# Antibody Fv edits against an HTH arsR-type domain

The target was a bacterial HTH arsR-type domain-containing protein.

Target sequence: MTIEQLAASDEQRVRIFKALADPTRLQIIRTLKGSRTELNCGEIGERCEASKSNASYHFRTLREAGLILVRKEAQTKYIQLHYETFDTYLPGFLDSL

Starting Fv, with heavy (HC) and light (LC) chains each numbered sequentially: VH: QVQLQQSGPRLVRPSQTLSLTCAISGDLSNSKYYYWSWIRQSPSRGLEWLGRTLLYYSDYNDYAVSVKSRITVNPDTSRNQFTLQLNSVTPEDTALYYCARMRLYNPYRTPLYFDYWGQGTLVTVSS VL: QSALTQPASVSGSPGQSITISCTGTSSDVERLKYVNWYQQHPDKAPKVLLYEVNKAASGVSSRFSGSKSGNTASLTISGLQAEDQADYHCSSYIFNQPYVFGGGTKLTVL

Predicted complex (target, then binder):
């Protein structure tokens, strides 16, 4: 791995660690880990007791770290884990959660 | 079951843009759970993964380092298709191009392999 | 960079067993749990045989088996048949490029 590749990898690791350093975002990940399908924002908010005003911030933070996939259909956002990111940067983390 | 049908020009001149389309048909009910990839094959480099996209998700593209500066993969959900654009081609881009799908990785539930492939399009880059 | 190295060719007679190797660098050892094997006949797209080292895809004969030791994965074809004459590709997931393929192995059935 080149110095440039290592620096880019560490930038992604930092983004991931910052995204995970929040109890609400950890609970969002726990909720999604058990799901067989994607969940809408309302379902996640109810299960995580997150305030509606903070939910968009949390999802954006997780999305920008590559930890979740977000799609919009009409007025509803649907969310699922991006398992490849966890397996790449944090092997074993989801099993510990 | 799905079918992947490829189309696009088979001869491209150097410095131009190579453009290919992969049309998806059949059972599309779970298409949001798949990455859609372009892979090429040449005698000198074998199989080479180029990039991928998600059909229903914006800004979820990944590209191989070797082509990252020149490649775009665009989803088109309205037509159930996705495209490859490879800019500034040289004769080294001459290859048999495939589209293929792979289910989103889930270590608890889903295998990680390319299960359906297009028929292949041999693209020659020459003057 | 993480190259997957395969022998360029192997050969065998009908009824024999043959093994095709797929070797990565030591940094790829954990990712060899995601090693897949694809079979490709002339003028056809690759078709998956094995995934996650040793699991058979739907409809794949039990004559195809896989194993891993250290940073080397192996595809074994027992009871070799003429129809097994094809190219075989290993692939794995890699840190900074989601998918990498080995160079391919041409199997000739004598």
């Amino acid at each position: 791995m080149t110095i440039e590749q290592l620096a880019a990898s560490d930038e992604q690791r930092v983004r991931i660690f910052k995204a995970l350093a929040d109890p609400t975002r950890l609970q969002i990940i726990r909720t999604l880990k058990g799901s067989r399908t994607e969940l809408n924002c309302g379902e996640i908010g109810e299960r995580c007791e997150a305030s509606k005003s903070n939910a968009s911030y949390h999802f954006r933070t997780l999305r920008e770290a590559g930890l979740i996939l977000v799609r919009k259909e009409a007025q509803t956002k649907y969310i699922q884990l991006h398992y490849e990111t966890f397996d790449t940067y944090l092997p074993g983390f989801l099993d510990s959660l | 079951q799905v079918q992947l049908q490829q189309s696009g020009p088979r001869l491209v001149r150097p410095s131009q843009t190579l453009s290919l389309t992969c049309a998806i048909s059949g059972d599309l009910s779970n298409s949001k759970y798949y990455y859609w990839s372009w892979i090429r094959q040449s005698p000198s480099r074998g199989l080479e993964w180029l990039g991928r996209t998600l059909l229903y998700y914006s800004d979820y593209n990944d590209y191989a380092v070797s082509v990252k500066s020149r490649i775009t993969v665009n989803p088109d959900t309205s037509r159930n298709q996705f495209t490859l654009q490879l800019n500034s081609v040289t004769p080294e881009d001459t290859a048999l191009y495939y589209c293929a799908r792979m289910r989103l990785y889930n270590p608890y539930r889903t295998p990680l392999y390319f299960d359906y492939w297009g028929q292949g399009t041999l693209v020659t880059v020459s003057s | 960079q993480s190259a997957l190295t395969q022998p360029a060719s192997v050969s065998g007679s009908p009824g024999q067993s043959i093994t095709i190797s797929c070797t990565g660098t030591s940094s790829d050892v954990e990712r060899l749990k995601y090693v897949n094997w694809y079979q490709q006949h002339p003028d056809k797209a690759p078709k998956v045989l094995l995934y996650e080292v040793n699991k058979a895809a739907s409809g794949v004969s039990s004559r195809f088996s896989g194993s891993k030791s250290g940073n080397t994965a192996s595809l074994t074809i027992s009871g070799l048949q003429a129809e097994d004459q094809a190219d075989y590709h290993c692939s794995s997931y890699i840190f900074n490029q989601p998918y990498v393929f080995g160079g391919g192995t041409k199997l000739t059935v004598l």

All structures here were predicted, and the binding outcomes were computed from them rather than measured.

## The light chain's CDR-L3 and the target helices

LC Asn96→Asp was predicted to be neutral and was not kept. The asparagine had only grazed target Gln5, and the aspartate stayed in marginal contact with target Gln5, Ser9 and Tyr89, finding no partner for its charge.

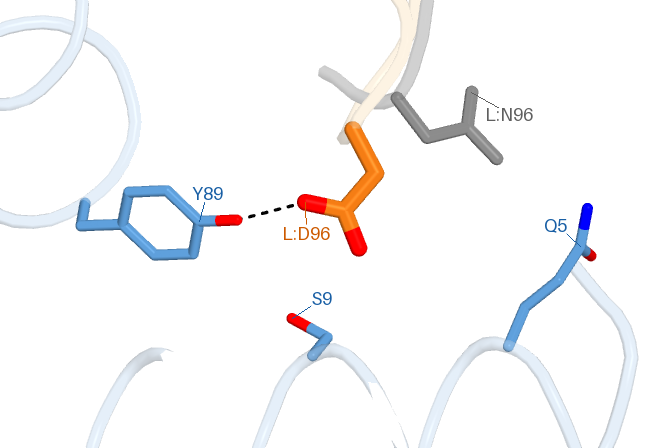
LC Asn96→Asp beside target Gln5, Ser9 and Tyr89, with the old side chain in gray, the new one in orange and target residues in blue. Here and below, any dashes link polar atoms that lie close in one sampled model; the text follows the consensus of the predictions, so the two can differ.

LC Phe95→Ile ranked level with the starting design, which remained the running best. The ring had rested against target Met1 and Ser9, whereas the smaller isoleucine only brushed target Ser9, Arg13, Thr88 and Tyr89. The looser fit carried no evident cost.

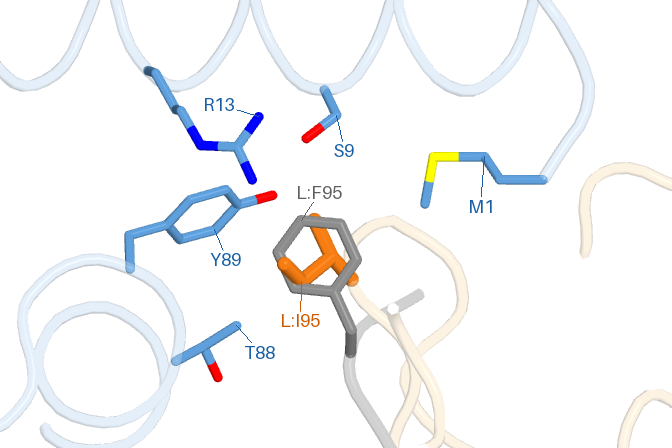
LC Phe95→Ile with target Met1, Ser9, Arg13, Thr88 and Tyr89.

LC Tyr93→Lys was predicted to be beneficial, and this mutant became the running best. Tyrosine had hydrogen-bonded to target Thr88. Lysine preserved that bond and added a salt bridge to target Asp87, while HC Arg109 lost its hydrogen bond to the backbone of target Arg36. A long, flexible, positive side chain probably suited this helical stretch of the target, made acidic by Glu84 and Asp87.

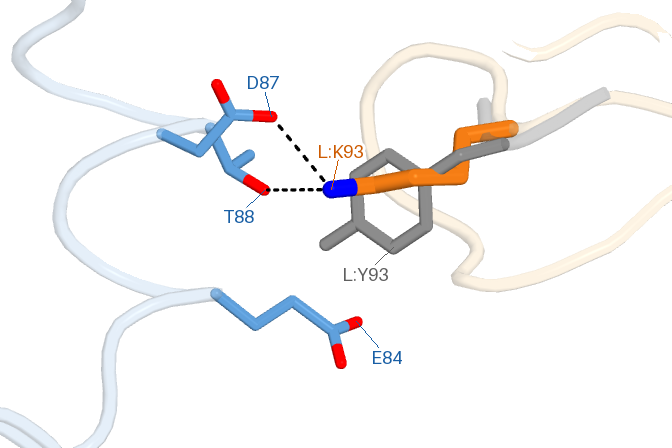
LC Tyr93→Lys with target Glu84, Asp87 and Thr88.

LC Phe95→Ile, now made alongside LC Lys93, was predicted to be neutral and was dropped. Isoleucine held the ring's contact with target Met1 but not its packing against Ser9. Target Asp87 exchanged its salt bridge with LC Lys93 for one with LC Lys33, so its charge stayed paired.

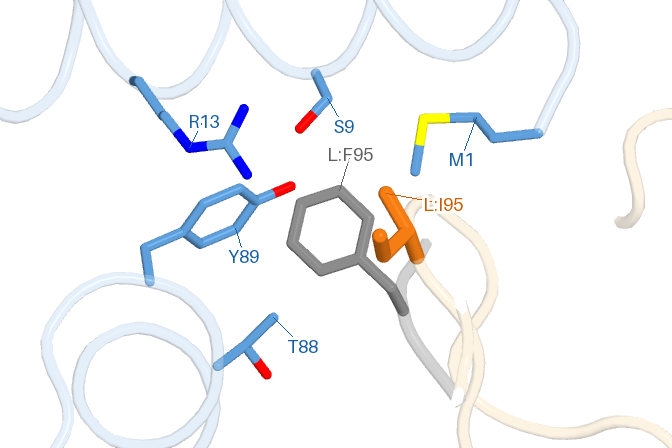
LC Phe95→Ile among target Met1, Ser9, Arg13, Thr88 and Tyr89.

LC Asn96→Asp, repeated on the same background, was expected neither to help nor to hurt. A faint contact with target Gln5 became faint contacts with Gln5 and Tyr89, and the running best kept its asparagine.

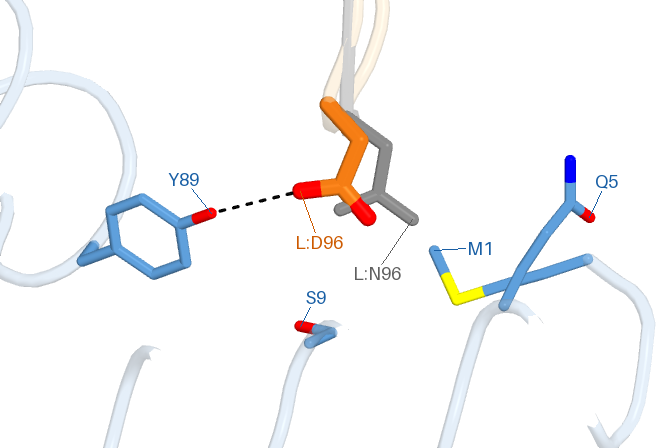
LC Asn96→Asp with target Met1, Gln5, Ser9 and Tyr89.

LC Pro98→Tyr was predicted to be tolerated, with no gain to carry forward. Proline and tyrosine alike only skimmed target Glu84. Elsewhere, LC Lys93 gained a salt bridge to that glutamate and HC Tyr108 a hydrogen bond to target Asp95, but these additions did not show in the ranking.

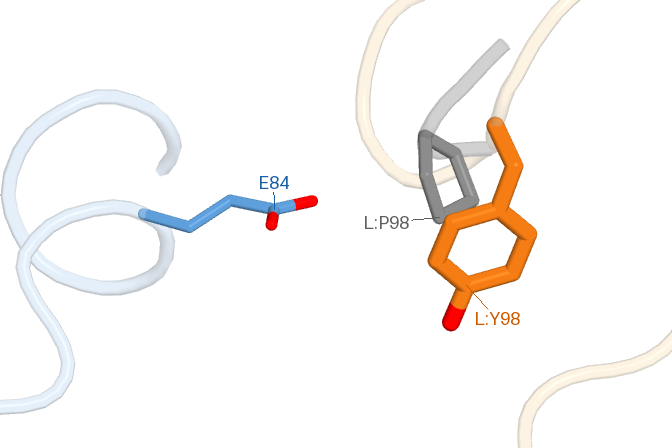
LC Pro98→Tyr next to target Glu84.

## The target strands and the surrounding loops

HC Tyr57→Arg, in CDR-H2, was predicted to be deleterious and was discarded. Tyrosine had lain along target strand residues Leu69, Val70 and Arg71 and hydrogen-bonded to target Glu38 and Gln80. Arginine still lay along the strand, forming a salt bridge with Glu38 and a hydrogen bond to the Val70 backbone, but it lost the Gln80 bond and brought a positive charge close to Arg71. HC Lys32, Tyr33 and Tyr60 also lost contacts with target Glu38, Gln80 and Ile68, respectively. Charge repulsion and the disturbed neighbors may together have outweighed the new salt bridge.

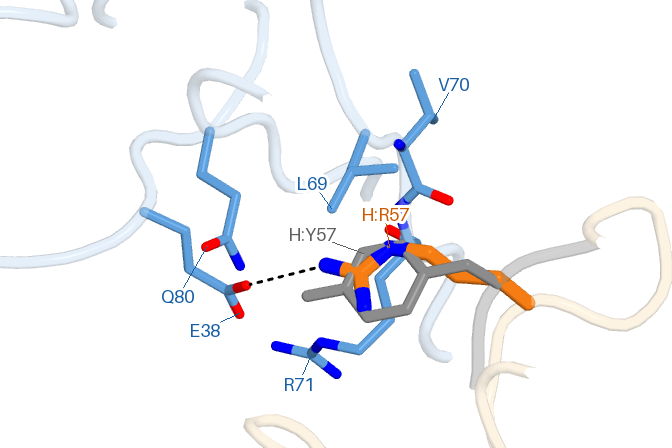
HC Tyr57→Arg with target Glu38, Leu69, Val70, Arg71 and Gln80.

LC Arg31→Asn, in CDR-L1, left the ranking about where it was and was not adopted. Arginine had scarcely reached target Thr88, so little was given up when asparagine made no lasting contact. Separately, a backbone hydrogen bond appeared between HC Ser58 and target Arg63.

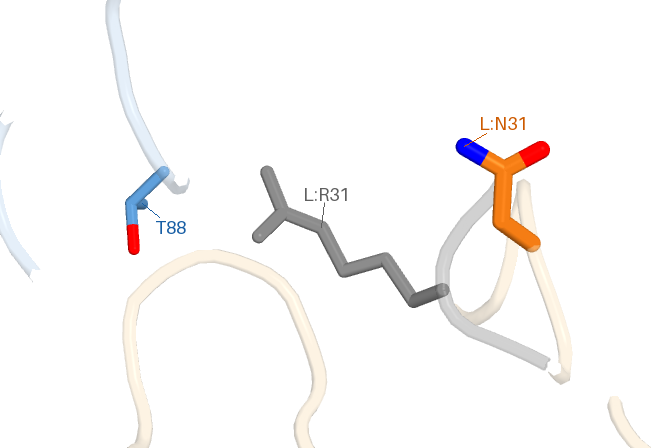
LC Arg31→Asn near target Thr88.

HC Leu104→Ile, in CDR-H3, was predicted to be neutral, and leucine stayed. Either isomer offered target Leu69 a hydrophobic partner. Around them, HC Tyr60 traded contacts with target Arg63 and Ile68 for contacts with His82, HC Asp59 gained a backbone hydrogen bond with target Arg63, and HC Tyr33 came away from target Gln80. These shifts may have roughly balanced.

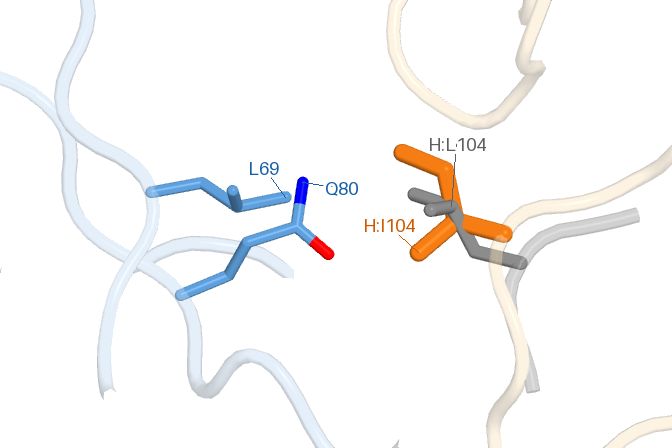
HC Leu104→Ile with target Leu69 and Gln80.

HC Tyr60→Arg, in CDR-H2, was predicted to be tolerated but did not displace the running best. Tyrosine had leaned on target Arg63 and Leu69 and hydrogen-bonded to the backbone of Ile68 and Val70. Arginine made only glancing contact with target Gly66 and His82. The contacts did not explain why such a loss cost so little.

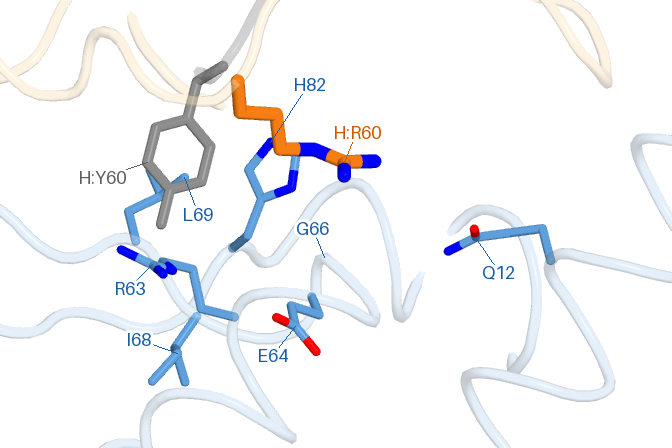
HC Tyr60→Arg with target residues including Arg63, Gly66, Ile68, Leu69 and His82.

## The light chain at target Asp87

LC Lys93→Ile made the Fv less likely to bind, by the model, so lysine was retained. The salt bridge to target Asp87 and the hydrogen bond to Thr88 disappeared, leaving isoleucine with no stable contact. A backbone hydrogen bond gained between HC Ser58 and target Arg63 did not compensate. With lysine ranking above both tyrosine and isoleucine, the likely advantage was a positive charge able to reach the acidic helix.

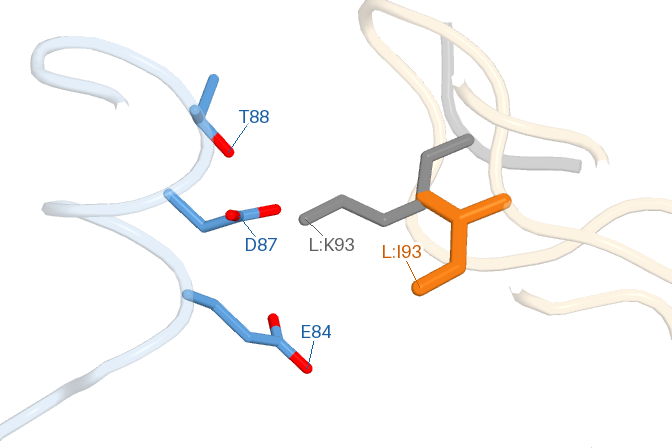
LC Lys93→Ile with target Glu84, Asp87 and Thr88.

LC Tyr34→Val, in CDR-L1, ranked alongside the running best and was set aside. Tyrosine had hydrogen-bonded to target Asp87, while the short, nonpolar valine did not engage the target. That bond appeared dispensable, perhaps because LC Lys93 already paired with the same aspartate.

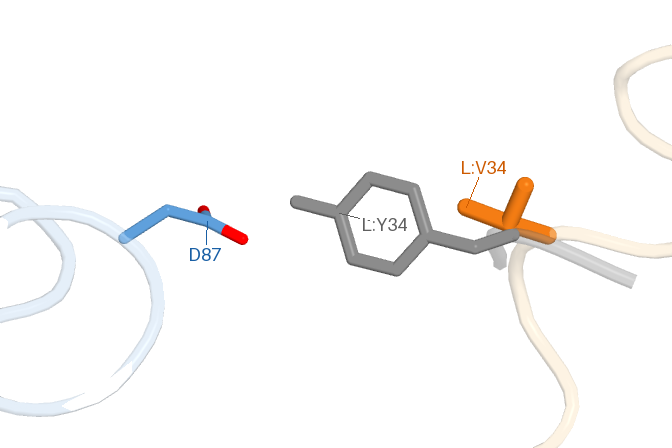
LC Tyr34→Val near target Asp87.

## The heavy chain around target Arg36, Arg63 and Arg71

HC Arg109→Ser, in CDR-H3, was predicted to be neutral and was not kept. Arginine's tenuous contact with target Arg36 vanished with the shorter serine. Target Asp87 gained a salt bridge with LC Lys33 and a hydrogen bond from LC Arg31 to its backbone, while HC Tyr60 lost its bond to the backbone of target Ile68.

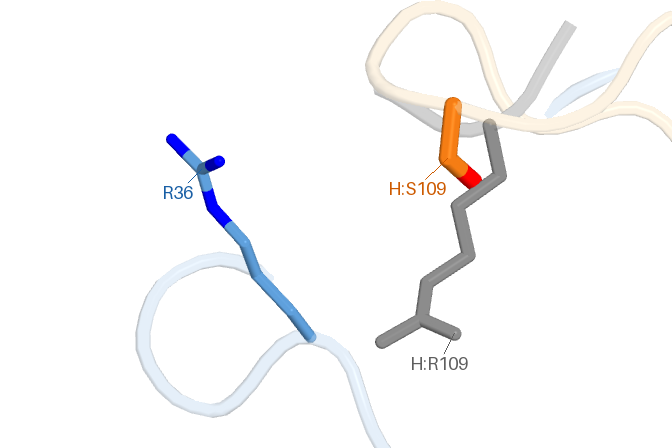
HC Arg109→Ser near target Arg36.

HC Tyr56→Trp, in CDR-H2, was expected to make little difference, and tyrosine remained. Each ring sat at the edge of contact with target Arg71, so the larger indole apparently added no useful surface.

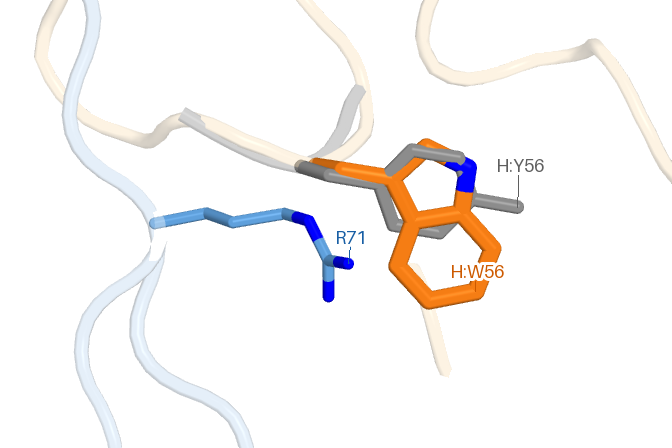
HC Tyr56→Trp beside target Arg71.

HC Lys32→Tyr, in CDR-H1, ranked about even with the running best and was not taken forward. Lysine had lain against target Glu38 and Arg71, with its charge close to that of the arginine. Tyrosine kept the Arg71 contact without the like charge but gave up Glu38. LC Arg31 and Lys33 also gained salt bridges to target Asp87, to no net effect.

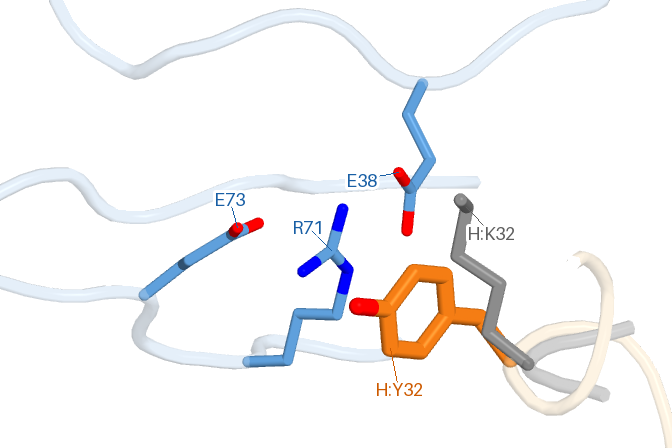
HC Lys32→Tyr with target Glu38, Arg71 and Glu73.

HC Lys32→Glu was predicted to be neutral too, leaving lysine in place. Glutamate rested against target Arg71 and made a backbone hydrogen bond with Gln80, but now sat near the like charge of target Glu38. HC Tyr33 gained contact with Glu38, and HC Arg109 bonded to the backbone of target Arg36. Between an acidic and a basic target residue, either charge probably met both attraction and repulsion, consistent with uncharged tyrosine faring about as well.

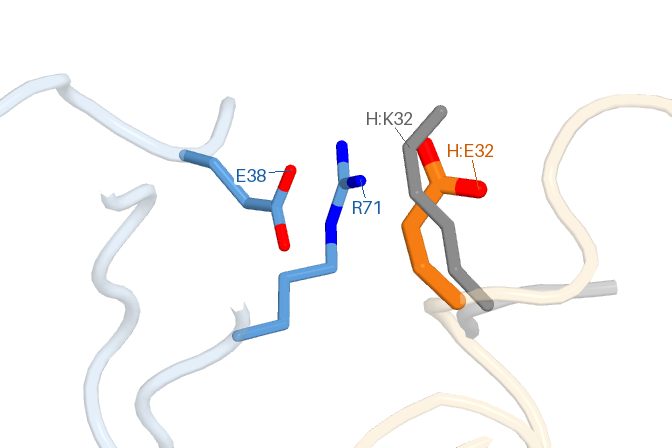
HC Lys32→Glu with target Glu38 and Arg71.

HC Ser58→Val, in CDR-H2, was predicted to be advantageous and joined LC Lys93 in the running best. Serine had only brushed target Arg63. Valine nestled against target Arg63 and Val70, and its backbone hydrogen-bonded to that of Val70. HC Tyr56 formed a similar main-chain bond with target Lys72. Since β-branched residues favor an extended backbone, valine may have helped the loop pair with the target strand while also adding nonpolar contact.

The changes spread further in this mutant. HC Tyr35 gained a hydrogen bond to target Glu84, and HC Tyr60 shifted its packing from target Arg63 to His82. HC Lys32 and Tyr33 lost their contacts with target Glu38 and Gln80, respectively.

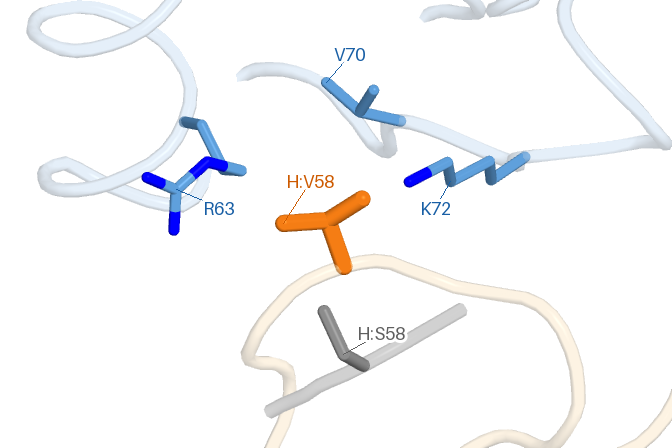
HC Ser58→Val with target Arg63, Val70 and Lys72.

## CDR-L3 at the target's N terminus

LC Phe95→Arg was predicted to be tolerated but brought no advance and was not kept. Phenylalanine by then sat against target Met1, Ser9, Arg13 and Tyr89. Arginine retained close contact only with Met1 and placed its charge near that of Arg13, while HC Val58 gained contact with target Lys72. The local contacts looked poorer and did not account for the steady ranking.

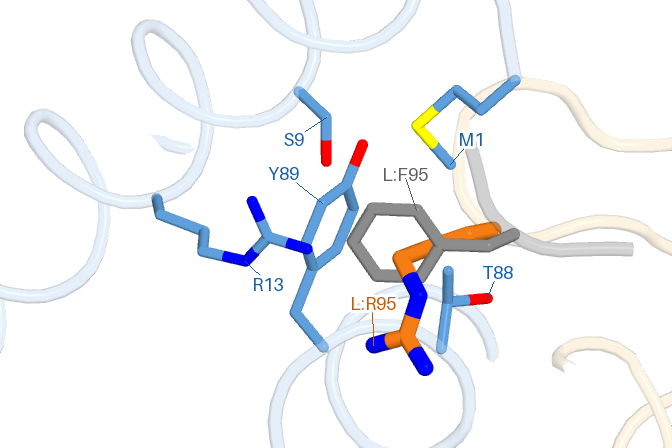
LC Phe95→Arg with target Met1, Ser9, Arg13, Thr88 and Tyr89.

## The whole interface

The best design overall was LC Tyr93→Lys + HC Ser58→Val. It ranked far higher than the start, and its interface was predicted with confidence.

Final sequence: VH: QVQLQQSGPRLVRPSQTLSLTCAISGDLSNSKYYYWSWIRQSPSRGLEWLGRTLLYYVDYNDYAVSVKSRITVNPDTSRNQFTLQLNSVTPEDTALYYCARMRLYNPYRTPLYFDYWGQGTLVTVSS VL: QSALTQPASVSGSPGQSITISCTGTSSDVERLKYVNWYQQHPDKAPKVLLYEVNKAASGVSSRFSGSKSGNTASLTISGLQAEDQADYHCSSKIFNQPYVFGGGTKLTVL

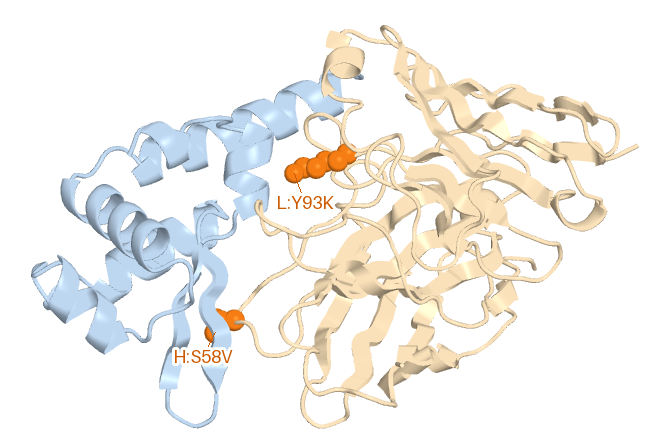
The final complex, with the target in pale blue, the binder in pale orange and the side chains from LC Tyr93→Lys + HC Ser58→Val as orange spheres.

On the target's acidic helix, the predictions favored a long, positive side chain at LC position 93. Lysine there lay against target Glu84, formed a salt bridge with Asp87 and hydrogen-bonded to Thr88. Around it, HC Arg52 paired with target Glu84, HC Tyr35 bonded to target His82 and Glu84, and HC Tyr105 and Pro107 covered target Tyr83, although none of these HC positions was edited.

Along the target strand from Leu69 to Lys72, the predictions favored close packing and backbone pairing by CDR-H2. That meant an uncharged aromatic able to hydrogen-bond, tyrosine, at HC position 57, and a small, β-branched, nonpolar residue, valine, at HC position 58. HC Leu54, Tyr60 and Leu104 had also supplied nonpolar contact with target Leu69 from the start.

HC positions 32, 56, 60, 104 and 109 and LC positions 31, 34, 95, 96 and 98 accepted the edits tried without clear predicted gain or loss. The choices the predictions disfavored were tyrosine or isoleucine in place of LC Lys93, serine in place of HC Val58, and arginine at HC position 57, next to the positive charge of target Arg71.